The site on this Thoeris anti-defense 2-like domain-containing protein asks a binder to cover greasy side chains while also satisfying the polar groups among them. Leucine, isoleucine, valine and alanine lie beside glutamine, arginine and backbone groups that can form hydrogen bonds. The binder here is a nanobody (VHH). All structures and outcomes are computed, and none has been tested by experiment.

Target sequence: MNIQEATKLAMEKGISIRRENQDVYGILPTNLQRYQCLVVSRHYKKKRQTAAGRWQPSADDLIADDWILDY

Starting nanobody: QVQLVESGGGLVQAGDSLRLSCAASGRTSSIFSEAWFRQAPGKEREFVAAILLRFDFAYYADSVRGRFTISKDNAKNTVNLRMNSLKSEDTAIYYCAAARSHYYFDIPDPKYMKYWGQGTQVTVSS

Predicted starting complex, target first:
């Protein structure tokens, strides 16, 4: 999916998105005034995610078509 | 359905601390965020703090940032609001609220909250 498609679904479902080959972090789309989109990290117990910090996208992130939902 | 029940309100003096709790029951797996709002007499309901439950991420109104802390207590299955350095301006009915998805994720706007508690009174005397 492109970022627009992935973001719309993620906001509806309340979940994060990631690039297909990115195993380290994901993005939580929000409209929170101070934060907008958040960086999401996985913890080594793999059942837990935490969000911290604002996501700063690259140009490649914005045009990518390999965005997937991160369940 | 989700039911929310607030507790911990009361009368305190300026400078004191108070802890509010919000117990959630029912189909809580669909809850994306829980939030506290407050309403003083003659004023509109205003956002205080929220937590994104799955992501353990807290967000605060500017008027309470640095004084209040929202957190989840997994042992008691409650969301708590610790209020430090209370001021008379914090006097209000405090409401726990919950939202299910990002389309209702505009936390500063109470009209997007799906579930509401009945409220607990906090009175700060000077």
């Amino acid at each position: 999916m492109n970022i627009q498609e992935a973001t719309k679904l993620a906001m509806e479902k309340g979940i994060s998105i990631r690039r297909e080959n990115q195993d380290v972090y994901g993005i939580l789309p929000t409209n929170l005034q101070r934060y907008q989109c958040l960086v999401v990290s996985r913890h080594y117990k793999k059942k837990r995610q935490t969000a911290a910090g604002r996501w700063q996208p690259s140009a490649d992130d914005l045009i990518a078509d390999d965005w997937i939902l991160d369940y | 359905q989700v039911q929310l029940v607030e507790s911990g309100g009361g009368l305190v003096q300026a400078g004191d601390s108070l802890r509010l709790s919000c117990a959630a029951s029912g189909r809580t797996s669909s809850i994306f965020s829980e939030a506290w709002f407050r309403q003083a007499p003659g004023k509109e309901r205003e956002f205080v703090a929220a937590i994104l439950l799955r992501f353990d991420f807290a967000y605060y109104a500017d008027s309470v940032r640095g004084r209040f802390t929202i957190s989840k207590d997994n042992a008691k299955n409650t969301v708590n609001l610790r209020m430090n350095s209370l001021k008379s301006e914090d006097t209000a009915i405090y409401y726990c609220a919950a939202a299910r998805s990002h389309y209702y994720f505009d936390i500063p706007d109470p009209k997007y909250m799906k579930y509401w508690g009945q409220g607990t009174q906090v009175t700060v005397s000077s």

Numbering is sequential along each chain, not by an antibody scheme. At the start, the binder's CDR2 loop supplies most contacts through R54, F55, D56, F57 and Y59, with CDR1, CDR3 and the framework around it. Each design makes substitutions in the parent sequence, the best nanobody so far, and is compared with it.

## Design 1: positions 52 and 57

Relative to the parent sequence, L52->I with F57->Y is predicted to strongly disfavor complex formation. In CDR2, F57 packs against target Y35, L38, A51 and A52, while L52 grazes nearby leucines. The variant has no reliable modeled pose. A hydroxyl may be hard to bury in this nonpolar patch, but isoleucine's different branching could also matter. The parent sequence stays.

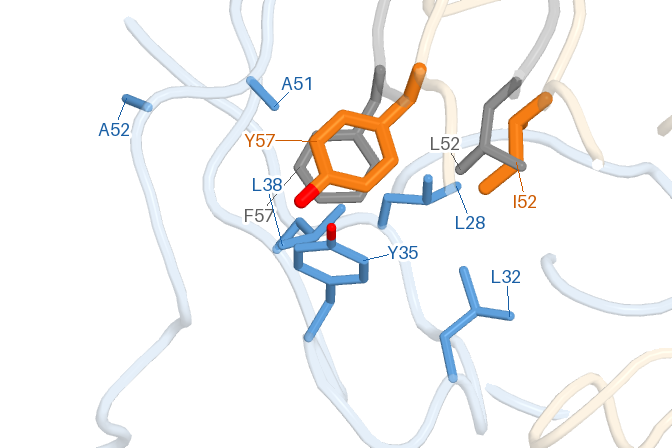
F57->Y and L52->I near target L28, L32, Y35 and L38, with old side chains gray, new ones orange and target residues blue. These views use one predicted model apiece and draw its polar contacts as dashes; only those that persist from model to model count as bonds in the text.

## Design 2: positions 55 and 101

With F55->Y and S101->P, predicted association improves. Tyrosine keeps phenylalanine's packing on target I15, L28, V40, Q49 and A51 and the backbone hydrogen bond to A51, and adds a hydrogen bond to the target's S16 backbone. In CDR3, serine only brushes target M11 and E12, whereas proline rests on K13 and G14. Binder Y103 gains contact with target K8, and binder D56 loses its salt bridge to target R48. Either substitution could be responsible, and both are carried forward.

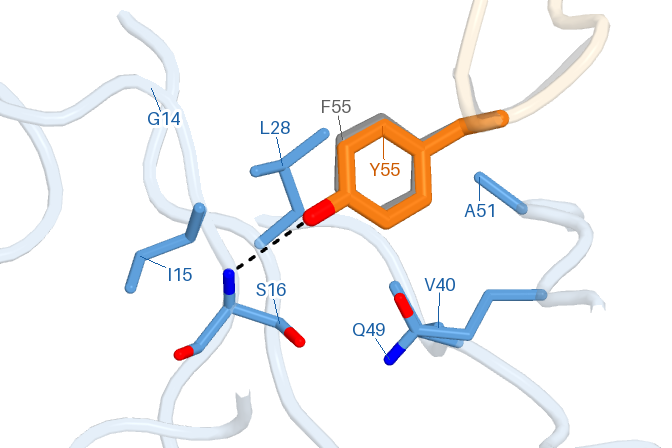
F55->Y among target I15, S16, L28, V40, Q49 and A51.

## Design 3: positions 54 and 105

The R54->Q, F105->W mutant looks like a step backward for predicted binding. Glutamine preserves the CDR2 arginine's hydrogen bond to target Q49, and tryptophan extends the CDR3 contact from target T30 to M11 and L32 as well. These contacts do not explain the decline, though losing the positive charge might contribute. Neither substitution is kept.

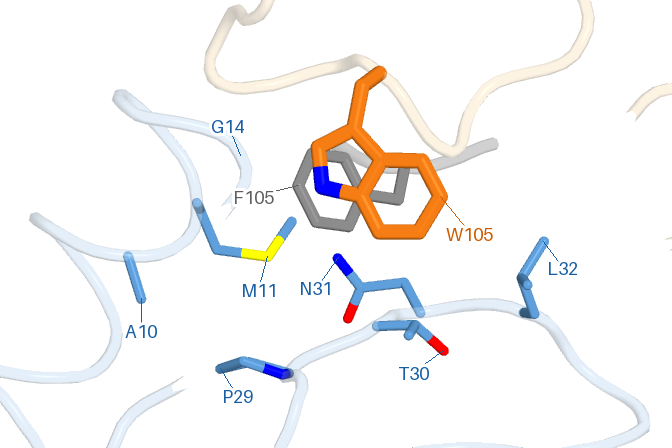
F105->W beside target M11, T30 and L32.

## Design 4: positions 57 and 107

The pair F57->S and I107->M is a large loss for predicted binding. In the parent sequence, F57 covers target L32, Y35, L38 and A51, and I107 in CDR3 also leans on L32. The variant cannot be placed with confidence. Small, polar serine is probably a poor replacement for the ring, although methionine's share is unknown. The pair is dropped.

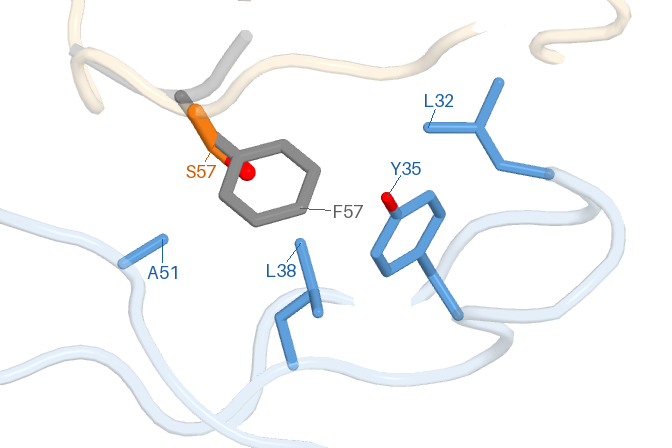
F57->S facing target L32, Y35, L38 and A51.

## Design 5: positions 54 and 103

Against the parent sequence, R54->F with Y103->L is expected to make complex formation much less favorable. Phenylalanine cannot supply arginine's hydrogen bond to target Q49 and finds no steady contact. In CDR3, leucine lies on target E12, where tyrosine lies on K8. Binder Y55 and Y59 also lose packing on target Q49 and Y35, respectively, suggesting a wider disturbance of CDR2. Both are discarded.

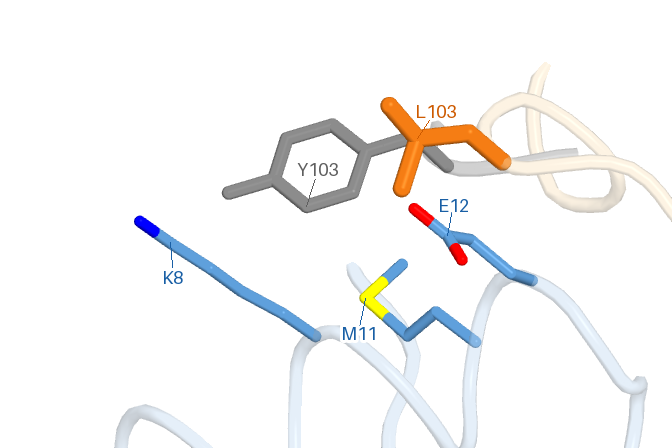
Y103->L near target K8, M11 and E12.

## Design 6: positions 54 and 107

With R54->M and I107->L, modeled association deteriorates sharply. Methionine is long and flexible like arginine but lacks its hydrogen bond donors, and it merely skims target G14 and I15 instead of bonding to Q49. Leucine loses isoleucine's contact with target L32. Binder Y55 gives up its hydrogen bonds to target S16 and A51, so R54 may help hold its neighbor in place. The parent sequence is unchanged.

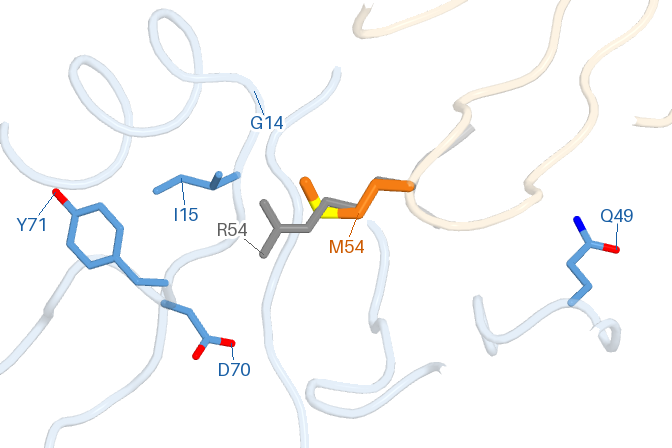
R54->M near target G14, I15, Q49 and Y71.

## Design 7: positions 103 and 105

The Y103->G, F105->R mutant looks about even with the parent sequence in predicted binding. The two CDR3 rings give up their packing on target K8 and T30. Glycine just reaches target M11, and arginine grazes M11, N31 and L32, while binder Y55 gains packing on target S16. The rings appear dispensable, unless the effects offset each other. The design is not adopted.

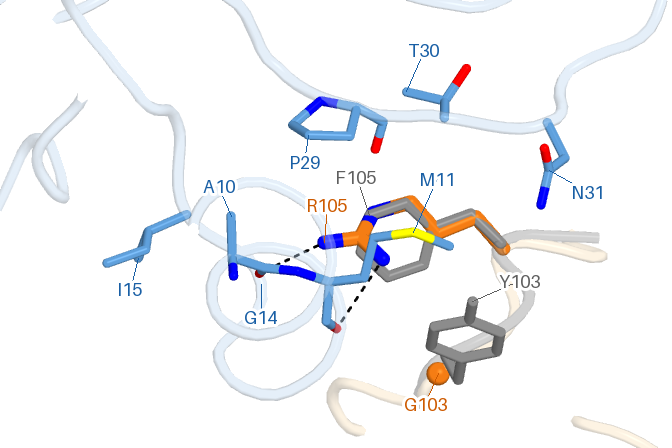
F105->R and Y103->G near target M11, T30 and N31.

## Design 8: positions 52 and 57

Together, L52->Y and F57->L are a loss for predicted binding. Tyrosine turns a glancing contact into packing on target L32, but leucine at 57 keeps only target Y35 and L38, losing L32 and A51. Binder residues 58 to 60 gain contacts with target R34 and Y35, while R54 loses its bond to target Q49 and Y55 loses its hold on target A51. CDR2 seems to trade one side of the site for the other. Neither is retained.

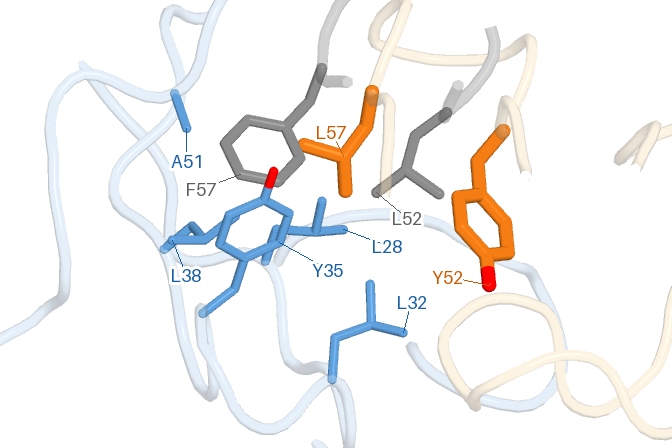
F57->L and L52->Y beside target L32, Y35, L38 and A51.

## Design 9: positions 99 and 103

Compared with the parent sequence, A99->V with Y103->G is predicted to favor complex formation. Neither alanine nor valine at CDR3 position 99 touches the target steadily. Glycine exchanges packing on target K8 for light contact with M11 and E12. Binder Y55 again gains packing on target S16, and F105 leaves target T30. The contacts offer no clear explanation, but valine might support the loop while glycine lets it settle. Both join the parent sequence.

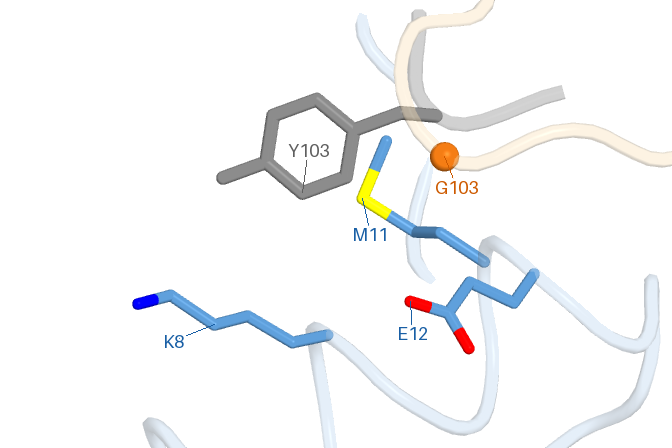
Y103->G beside target K8, M11 and E12.

## Design 10: positions 55 and 57

With Y55->T and F57->L, predicted association falls steeply. The two CDR2 rings normally span much of the site, from target I15 and V40 to Y35 and L38, and without them no dependable pose emerges. Threonine retains a hydroxyl but is probably too short to reach target S16 or fill tyrosine's space. The pair is set aside.

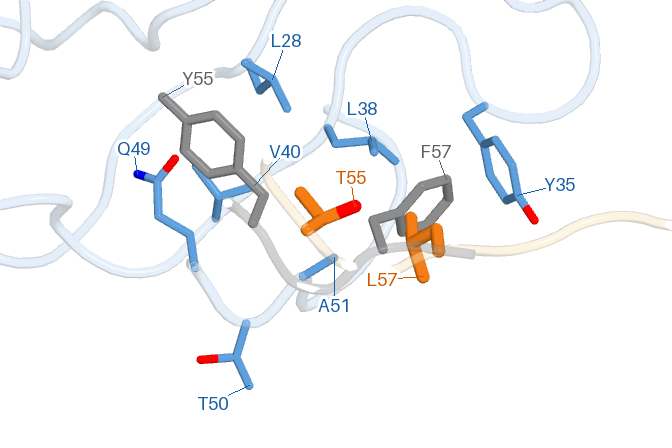
Y55->T and F57->L near target L28, Y35, L38, V40 and A51.

## Design 11: positions 59 and 107

The Y59->L, I107->L mutant looks like a setback in modeled binding. Y59 in CDR2 packs on target L32, Q33 and Y35 and hydrogen bonds to the Q33 backbone, whereas leucine only brushes L32. Framework R65 also loses its packing on target R34. Position 107 keeps its contact with target L32, making position 59 the likelier cause. The parent sequence stands.

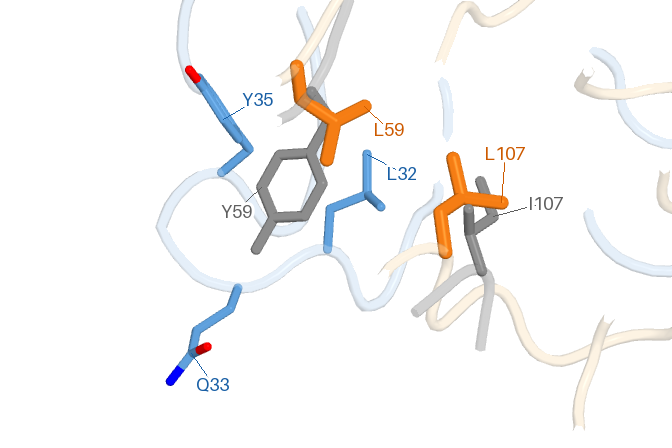
Y59->L and I107->L beside target L32, Q33 and Y35.

## Design 12: positions 102 and 103

The combination of H102->K and G103->I is a loss for expected binding. In CDR3, lysine grazes target M11 and E12 just as histidine does, forming no salt bridge with the glutamate. Isoleucine loses glycine's light contact with the same residues, while binder R54 gains packing on target I15. Such small changes explain little, though a branched side chain may restrict the loop. Neither is carried forward.

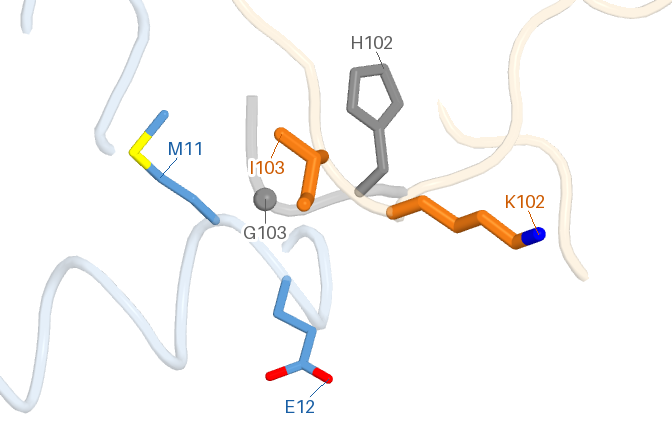
H102->K and G103->I near target M11 and E12.

## Design 13: positions 54 and 59

Relative to the parent sequence, R54->D with Y59->H is computed to disfavor complex formation heavily. Arginine's bond to target Q49 and tyrosine's contacts with target L32, Q33 and Y35 give way to an uncertain pose. Aspartate shortens the side chain and reverses its charge, and histidine offers a smaller, more polar ring, so either could be at fault. Both are dropped.

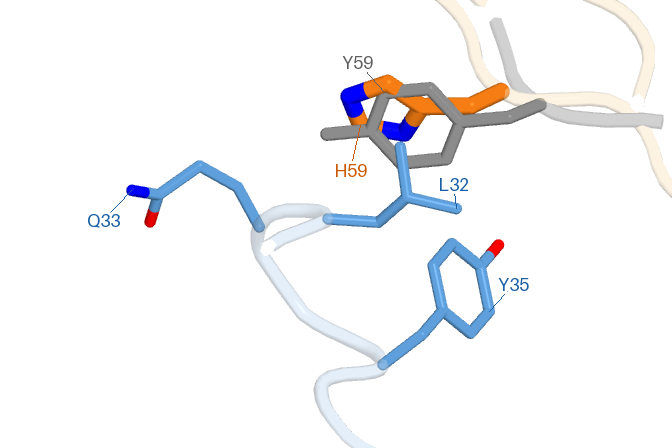
Y59->H beside target L32, Q33 and Y35.

## Design 14: positions 55 and 101

With Y55->F and P101->S, which restore the starting residues, predicted association deteriorates. Phenylalanine keeps most of the packing but loses both the contact and the hydrogen bond with target S16. Serine only skims target E12, K13 and G14, where proline packs on the latter two. Binder Y104 gains contact with target M11. The result supports tyrosine and proline as a pair without separating them, and both stay.

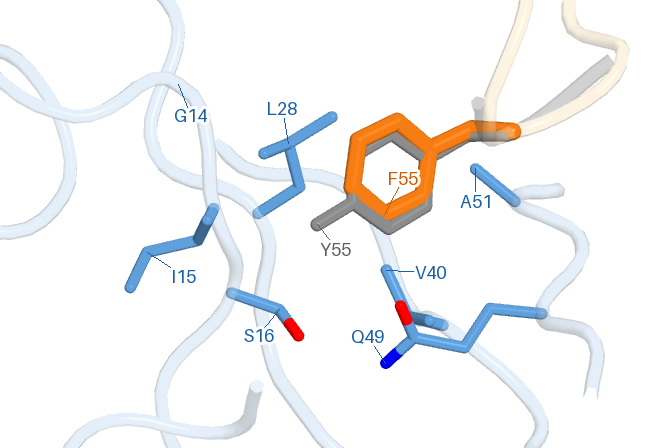
Y55->F among target I15, S16, L28, V40 and A51.

## Design 15: positions 55 and 59

The Y55->H, Y59->F mutant looks like a large step backward for predicted binding. Histidine keeps target L28, V40 and the backbone bond to A51, but loses I15 and S16. It hydrogen bonds to target Q49, while binder R54 stops doing so. Phenylalanine retains target L32 and Y35 but loses Q33 and its hydrogen bond. Aromatic character alone seems insufficient for this pair of positions. Neither substitution is kept.

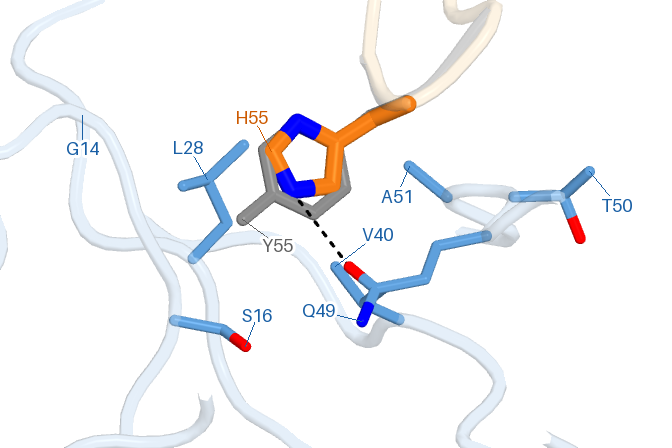
Y55->H near target S16, L28, V40, Q49 and A51.

## Design 16: positions 54 and 55

Combined, R54->K and Y55->H are a major loss for modeled binding. Lysine preserves the charge but only grazes target I15, Q49 and Y71, without arginine's hydrogen bond. Histidine again bonds to target Q49 and gives up packing on I15, S16 and A51. Because histidine is present, the design cannot show how lysine would fare alone. The parent sequence stays.

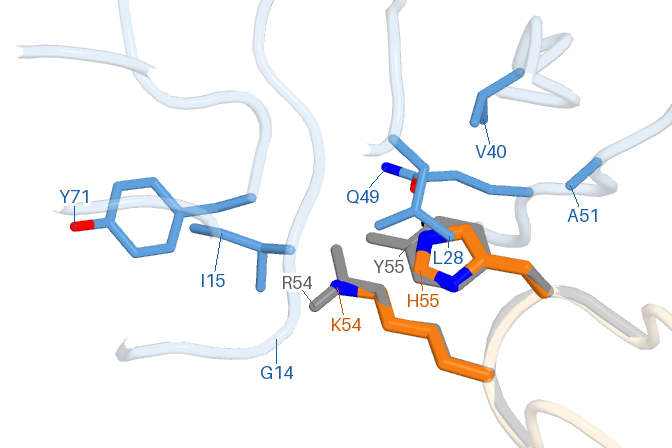
Y55->H and R54->K near target I15, L28, V40, Q49 and Y71.

## Design 17: positions 32 and 52

Against the parent sequence, F32->H with L52->A is predicted to strongly disfavor complex formation. F32 in CDR1 lies on target G14, and L52 lightly touches target L28 and L38. The variant has no trustworthy pose. Histidine may cover the glycine less well, or alanine may remove support from CDR2. Both are discarded.

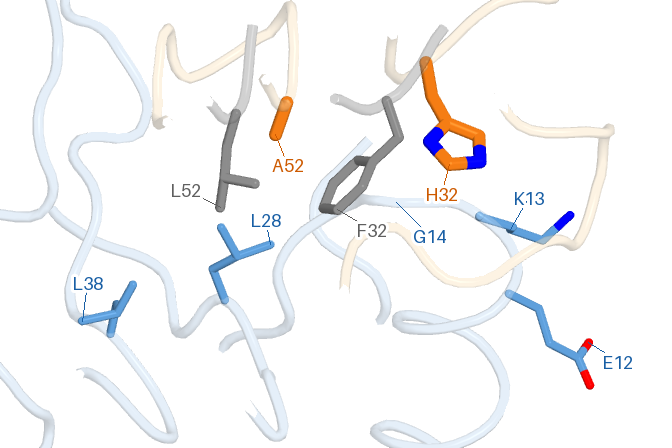
F32->H and L52->A near target G14, L28 and L38.

## The resulting nanobody

The best sequence is design 9, carrying F55->Y, A99->V, S101->P and Y103->G. Its predicted binding is far better than that of the starting nanobody, and its modeled interface is moderately confident.

Final sequence: QVQLVESGGGLVQAGDSLRLSCAASGRTSSIFSEAWFRQAPGKEREFVAAILLRYDFAYYADSVRGRFTISKDNAKNTVNLRMNSLKSEDTAIYYCAAVRPHGYFDIPDPKYMKYWGQGTQVTVSS

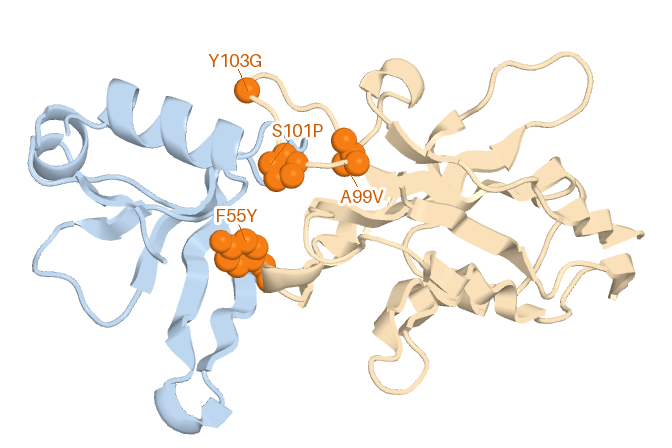
The whole final complex, with the target pale blue, the binder pale orange and side chains that differ from the start as orange spheres.

## What the predictions favor

Substitutions come in pairs throughout, so single-position preferences are inferences. The predictions favor an interface carried by CDR2. Binder position 55 suits tyrosine, which covers target I15, L28 and V40 and reaches the S16 backbone, while its own backbone bonds to A51. Position 57 suits phenylalanine against target L32, Y35, L38, A51 and A52. Position 59 suits tyrosine, combining packing with a bond to the target's Q33 backbone, and position 54 suits arginine directed at target Q49.

Around this core, the models favor keeping binder F32 on target G14, P101 on target K13 and G14, I107 on target L32, and L52 despite its sparse contacts. Glycine at 103 does best in company with valine at 99, and position 105 appears not to need a ring. The changes to avoid are shrinking the CDR2 rings, making position 57 polar, removing the tyrosine hydroxyls, replacing R54 and putting a branched side chain at 103.